# Substitutions in a minibinder against a Priestia IDEAL domain protein

The target is an IDEAL domain-containing protein from Priestia.

Target sequence: MKLFEGNLKVGDWVKGKSRDGELIYGYIKTINPSKKAALINVVKSDDEKMVGTTIGMMDEKIEKLPLQKTAHEEQILSLIDLALLTKDEAWFIELTAELKRLQDKKQG

Starting binder sequence: NVLLDKIKEINENIKSLFMEMEAAGGKYDEDKMSTIESYFDAQVMIANELMSQYRSKTDKKEKKEAKKTLKKARKYIRSSLKILLALRAAQ

Computed backbone of the complex, before any changes:
């Protein structure tokens, strides 16, 4: 667990609010410790114009979203969707095998 | 596509961190591993957004273009996942 002031690092998934109050979700591109601020690459937002932009925010306004222990299974499920939408049968088979491995690991 | 560019950038960053770990003799590096996990999680979140955009397109031309974007994203994500699975297995 990181200290309050050292909570954020590059790559962290975060949420915050734009200056107009719109919710944004994204990941940390750059941290400026001297300004106690970070640049966030916006991936999702209530304001679609913000998607794909890079915005600056004070670290106190940024909420780190946790990397969940079950995130590996959820990640694989998302990638299975991608394989299906792009009709990648070989990758779908690989991903399904990995999903089964993760599920077997949980059940012991 | 700006989100596709981010997926590519993340793949490059993951590869760079992996090469640094390899150059250091393959020693476990908790900070680099944690950063790679965060990057991959972000990459998957971007993929979810791109898939959402694809599903929302009704125009045939736009939907075809969005699917091409998904195929390009898939390429980078497959590369990132291969690295990540290898690193997780070494734990």
């Amino acid at each position: 667990m990181k200290l309050f002031e050292g909570n954020l690092k590059v790559g962290d998934w975060v949420k915050g609010k734009s200056r107009d109050g719109e919710l944004i979700y994204g990941y940390i591109k750059t941290i400026n410790p001297s300004k106690k601020a970070a640049l966030i690459n916006v991936v999702k937002s209530d304001d679609e114009k913000m998607v794909g932009t890079t915005i600056g925010m004070m670290d106190e306004k940024i909420e780190k979203l946790p990397l969940q222990k079950t995130a590996h299974e959820e990640q694989i499920l998302s990638l299975i969707d991608l394989a299906l939408l792009t009709k990648d049968e070989a990758w779908f088979i690989e991903l399904t095998a990995e999903l089964k491995r993760l599920q077997d690991k949980k059940q012991g | 596509n700006v989100l596709l560019d981010k997926i590519k950038e993340i793949n490059e960053n993951i590869k760079s961190l992996f090469m640094e770990m390899e150059a250091a003799g393959g020693k476990y590096d908790e900070d680099k591993m944690s950063t790679i996990e965060s990057y991959f999680d972000a990459q998957v979140m971007i993929a979810n957004e791109l898939m959402s955009q694809y599903r929302s397109k009704t125009d045939k031309k736009e939907k075809k273009e969005a699917k091409k974007t998904l195929k390009k994203a898939r390429k980078y994500i497959r590369s990132s996942l291969k690295i990540l699975l290898a690193l997780r297995a070494a734990q």

All structures and binding effects here are computed, not measured, and may be mistaken.

1. The starting binder is the first template, meaning the best design so far. I77M, in its helix 3, replaces an isoleucine that rests against target L79 and W91. I'd call it neutral for predicted binding, so the template stays. Methionine keeps target L79 and trades W91 for L82, probably exchanging one hydrophobic contact for a comparable one.

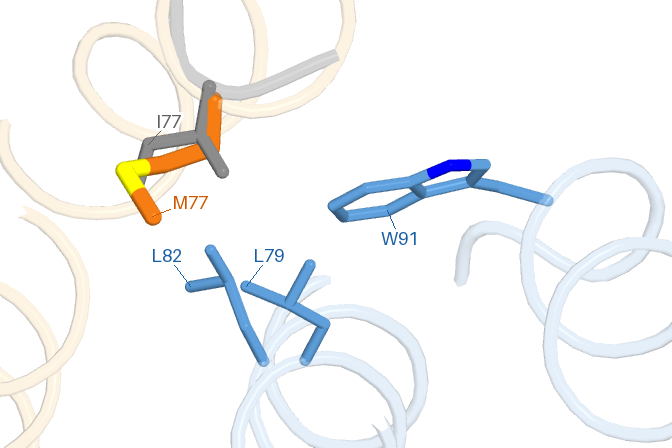
I77M beside target L79, L82 and W91, with the old side chain gray, the new one orange and target residues blue. The close-ups each come from a single predicted structure, whose polar contacts are dashed; some don't hold up in repeat predictions, and the text doesn't count them.

2. E37Q/R78S changes a helix 2 glutamate that grazes target H72 and a helix 3 arginine that touches target W91 and forms salt bridges with D88 and E94. Predicted affinity roughly matches the template's, and neither substitution is kept. Glutamine brushes target K69 and Q75, while serine retains only W91. The lost bridges may contribute little, although the paired substitutions could offset each other.

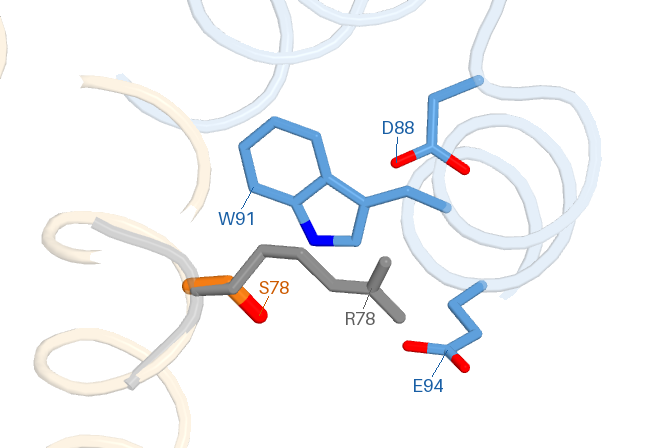
R78S with target D88, W91 and E94.

3. R88Y replaces a helix 3 arginine that lies against target H72 and hydrogen-bonds to H72 and Q75. The predicted change in binding is negligible, and the template stands. Tyrosine touches target H72 without making those bonds, which suggests they are dispensable.

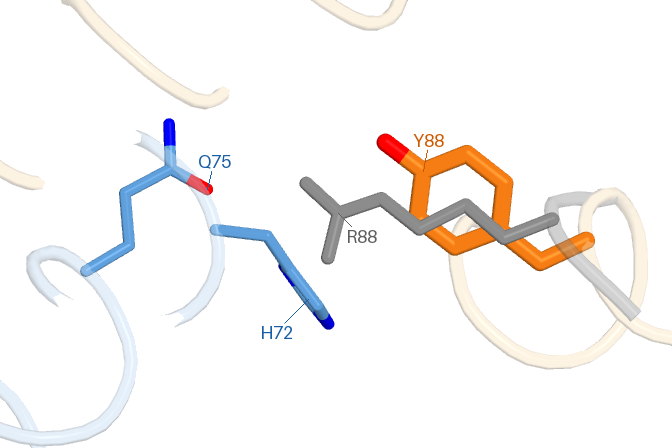
R88Y with target H72 and Q75.

4. R88S puts a much shorter side chain in place of the same arginine at target H72 and Q75. I'd rate it neutral for modelled binding, and arginine stays. Serine has no persistent contact with the target, so this position probably supplies little of the interaction.

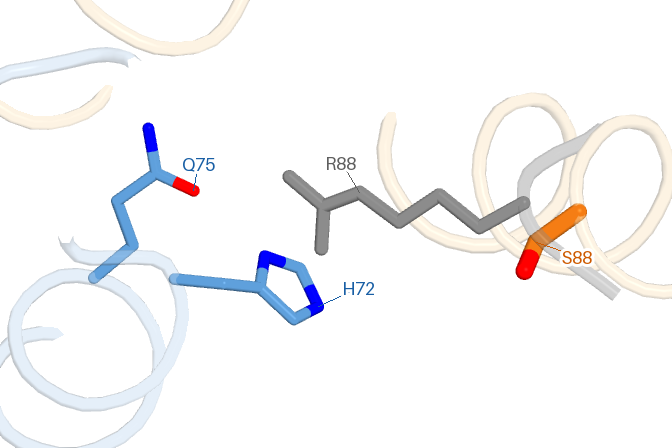
R88S with target H72 and Q75.

5. Y39L/E49P alters helix 2, where the tyrosine covers target V10 and G11 and the glutamate skims target V43 and K44. The variant's expected affinity is about the template's, and it is set aside. Leucine shifts to target Y27, and proline makes no lasting contact. Proline usually strains a helix, and the contacts do not explain why the pair is tolerated.

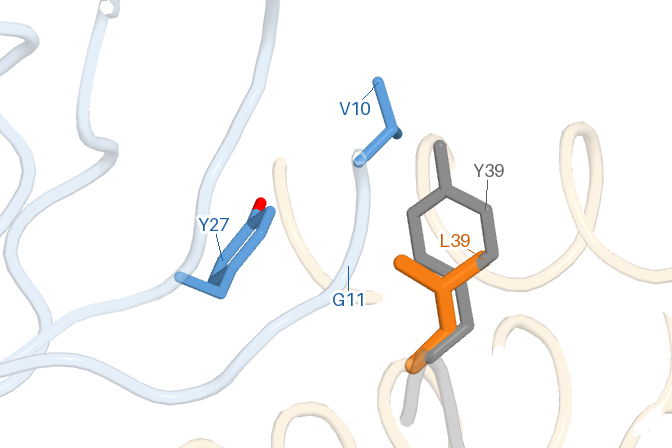
Y39L with target V10, G11 and Y27.

6. Y54L/R55Y changes neighbors in helix 2: a tyrosine resting on target L85 and an arginine just reaching target D81 and L85. Predicted binding increases, and this design becomes the template. Both new side chains lie against target L85, and binder K67 no longer sits near the like charge of target K87. Better coverage of the leucine and less repulsion may both help, but neither substitution can take sole credit.

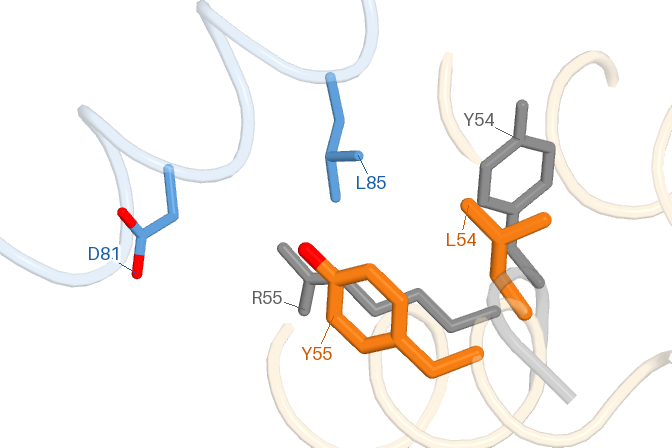
Y54L/R55Y with target D81 and L85.

7. S34W/S38H replaces helix 2 serines that both hydrogen-bond to target K9, with binder S38 also bonding to target D12 and touching G11. I'd call the pair a loser for predicted binding, and the serines stay. Tryptophan leans on target K9 and D12, and histidine on G11 and L67, but the serines' hydrogen bonds are gone. Bulky rings may be a poor exchange for small hydroxyl groups beside these charged residues.

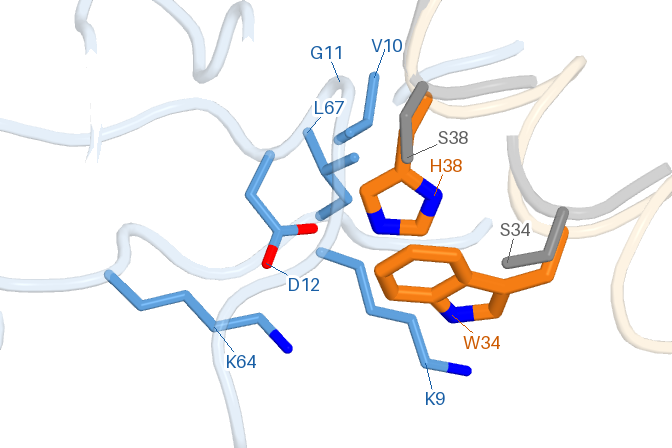
S34W/S38H with target K9, G11, D12 and L67.

8. V2I enlarges a helix 1 valine that sits against target G52. The variant's predicted affinity falls below the template's, so valine is retained. Isoleucine meets the same glycine, while binder E49 loses contact with target K44. These small differences offer no clear explanation.

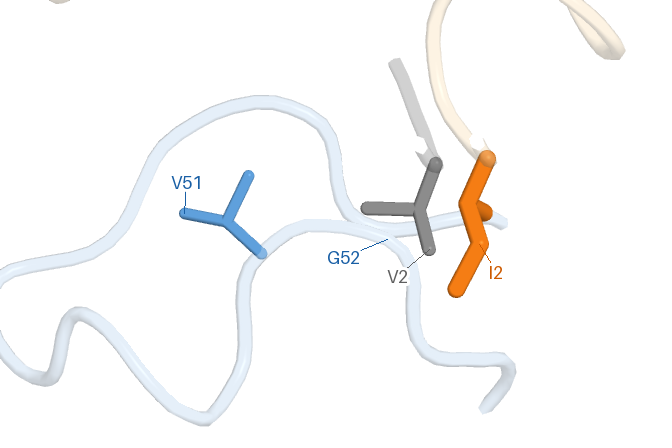
V2I with target V51 and G52.

9. A42M lengthens a helix 2 alanine that lies against target Y27. The computed change in binding is a decrease, and the substitution is dropped. Methionine loses target Y27 and only brushes G11, while binder S34 and S38 lose their hydrogen bonds to target K9. The longer side chain probably cannot fit where the methyl group does and displaces its neighbors.

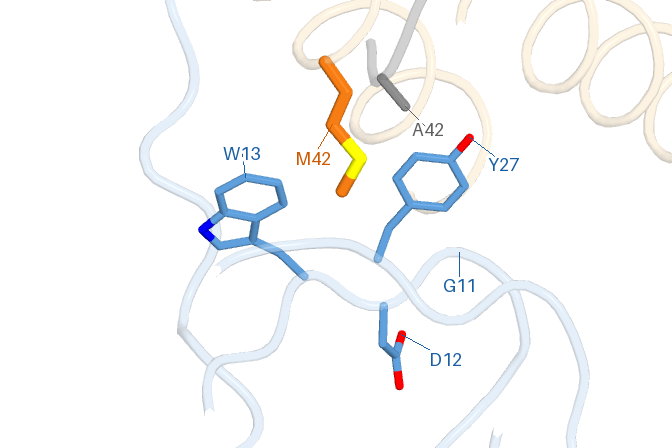
A42M with target G11, D12, W13 and Y27.

10. E37D/E49F changes two helix 2 glutamates, the first grazing target H72 and the second resting, in this template, on target V43 and K44. I'd count the pair a loss for expected binding, and it is discarded. Aspartate has no stable contact, phenylalanine moves to target E48 and V51, and binder S38 loses its hold on target K9, G11 and D12. That disruption may be the cost, though it cannot be assigned to either substitution.

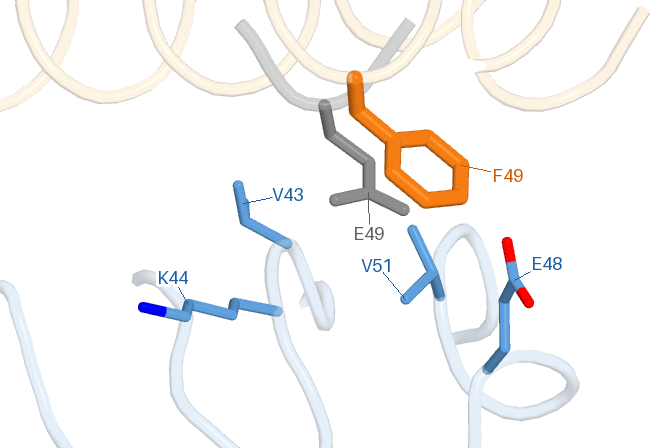
E49F with target V43, K44, E48 and V51.

11. S38N/L70S replaces the helix 2 serine bonded to target K9 and D12 and a helix 3 leucine touching target L82. Modelled affinity is about level with the template, which stays. Asparagine bonds to the backbone of target G11 and touches W13, while the new serine only skims L82, L85 and T86. Binder K6 gains hydrogen bonds to target G52 and T54, so new interactions may balance those lost.

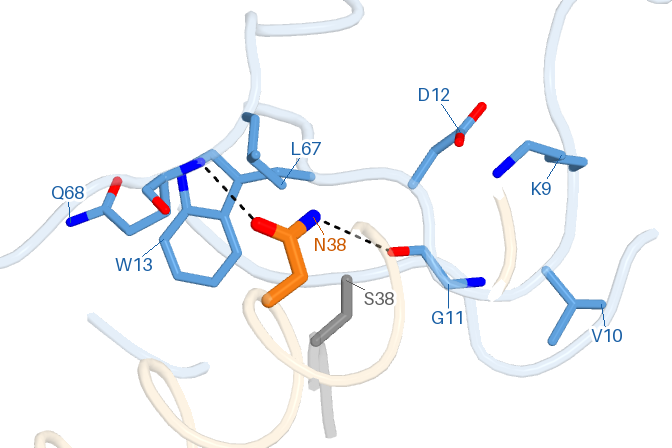
S38N with target K9, G11, D12 and W13.

12. Y55I exchanges the helix 2 tyrosine lying on target L85 for a branched aliphatic residue. Predicted binding decreases, so tyrosine remains. Isoleucine scarcely reaches target L85, although binder L70 gains contact with target L85 and T86. Arginine also makes only glancing contact from position 55, which suggests that the ring's reach and broad face matter.

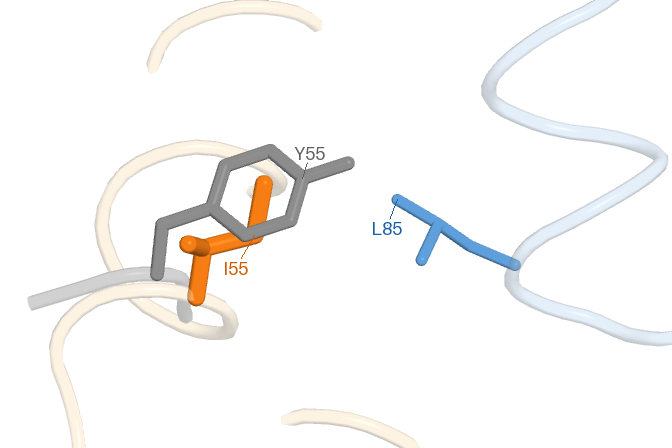
Y55I with target L85.

13. K6Y replaces a helix 1 lysine that touches target N41. I'd call it a winner for predicted binding, and it joins the template. Tyrosine spreads across target Y27, N41, V43 and G52 and hydrogen-bonds to the backbone of G52 and T53. An uncharged, largely hydrophobic side chain plausibly suits this strand surface better than lysine, whose charge is costly to shield from water.

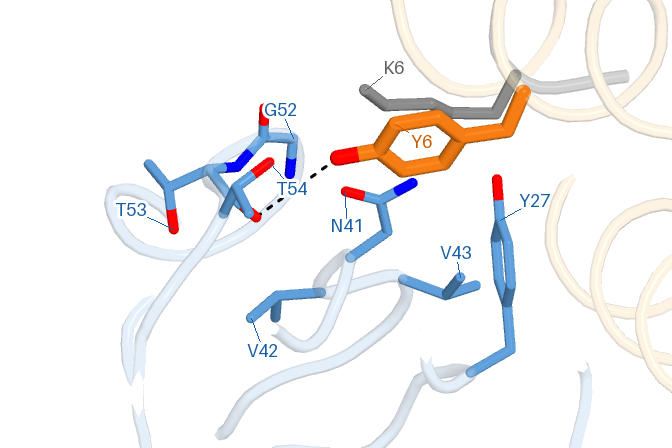
K6Y with target Y27, N41, V43, G52 and T53.

14. D41N neutralizes a helix 2 aspartate in faint contact with target W13 and Q75. The variant's predicted affinity rises above the template's, and it becomes the new template. Asparagine settles against target L67, while binder F40 loses contact with target L79. A neutral amide is probably easier than a carboxylate to accommodate beside hydrophobic residues.

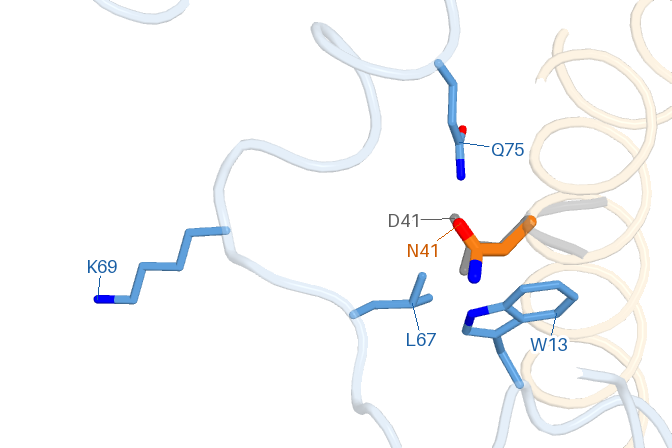
D41N with target W13, L67, K69 and Q75.

15. Y6F removes the hydroxyl from the helix 1 tyrosine, which touches target Y27, N41 and G52 and bonds to the backbone of G52 and T53. Computed binding shows essentially no change, and tyrosine stays. Phenylalanine keeps the ring contacts without the hydrogen bonds, implying that those bonds add little.

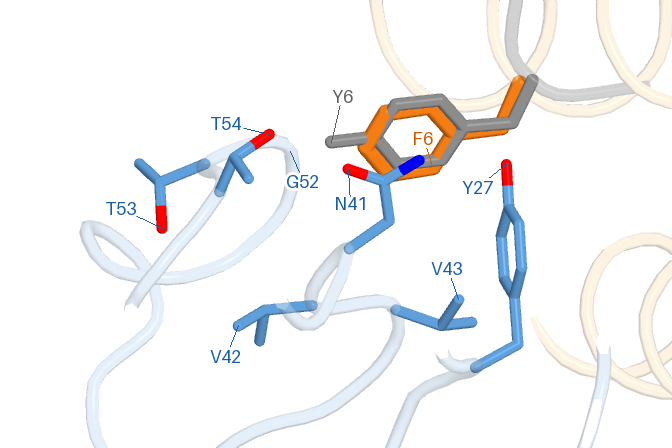
Y6F with target Y27, N41, G52 and T53.

16. E9D shortens a helix 1 glutamate that only just meets target Y27 and N41. I'd judge it neutral for predicted binding, leaving the template unchanged. Aspartate makes no sustained contact, and there is probably little to lose at so marginal a position.

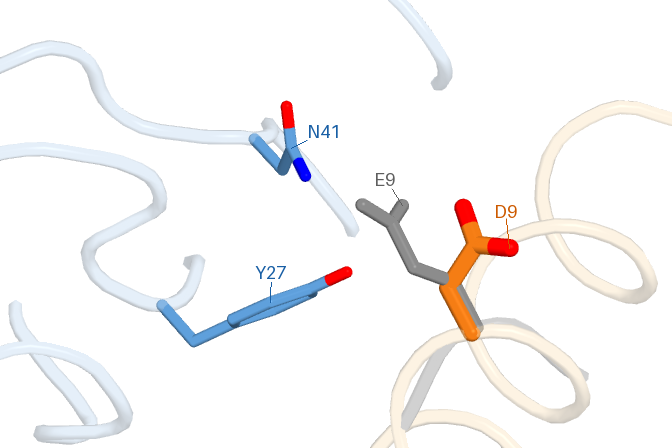
E9D with target Y27 and N41.

17. Y6L removes the helix 1 ring that spans target Y27, N41 and G52, along with its hydrogen bonds. Expected affinity is close to the template's, and tyrosine is retained. Leucine touches only target N41, as lysine does. The advantage over lysine may therefore come from losing the charge or gaining hydrophobic character, more than from the ring's extra contacts.

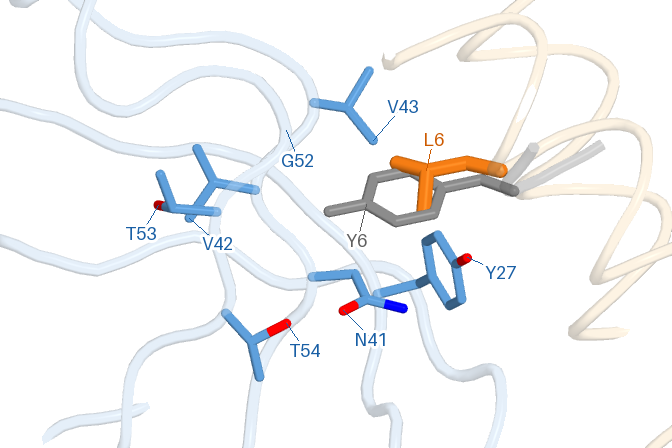
Y6L with target Y27, N41, G52 and T53.

The best design overall is design 14, which carries K6Y/D41N/Y54L/R55Y. It is predicted to bind far better than the starting binder, and its interface is modelled with confidence.

Final binder sequence: NVLLDYIKEINENIKSLFMEMEAAGGKYDEDKMSTIESYFNAQVMIANELMSQLYSKTDKKEKKEAKKTLKKARKYIRSSLKILLALRAAQ

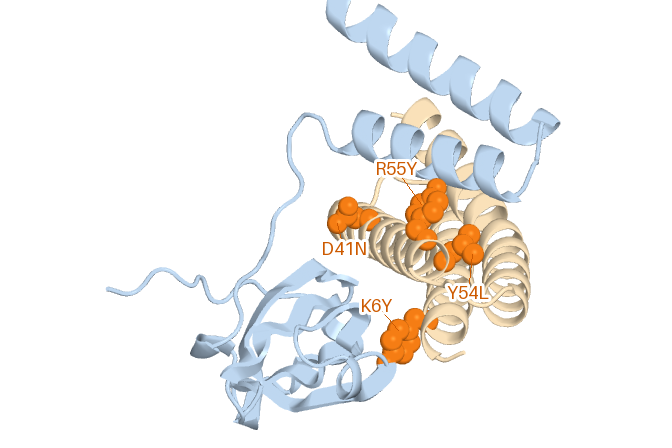
The final complex, with the target pale blue, the binder pale orange and the side chains that differ from the start as orange spheres.

Against the target's strands and nearby loops, the predictions favor uncharged side chains of suitable size. Binder position 6, near target Y27 and N41, does about equally well with tyrosine, phenylalanine or leucine, and less well with lysine. Binder position 41 favors asparagine over aspartate beside target L67. Small residues are preferred at binder V2 and A42, and the hydrogen-bonding serines at 34 and 38 fare better than a pair of rings.

On the target's helices, the predictions favor covering L85 with binder L54 and Y55, where isoleucine is a poorer choice at 55. Binder M51 and R74 also make extensive contacts around target L82, though their importance is untested. Binder position 77 accepts isoleucine or methionine against target L79, while the polar contacts of binder R88, and possibly R78, appear dispensable.

The changes to avoid, on these predictions, are restoring the original charges at binder positions 6 and 41, adding bulk at 2 or 42, and the pairs S34W/S38H and E37D/E49F. Both pairs, like A42M, disrupt hydrogen bonds to target K9, so those bonds are worth preserving unless other contacts make up for them.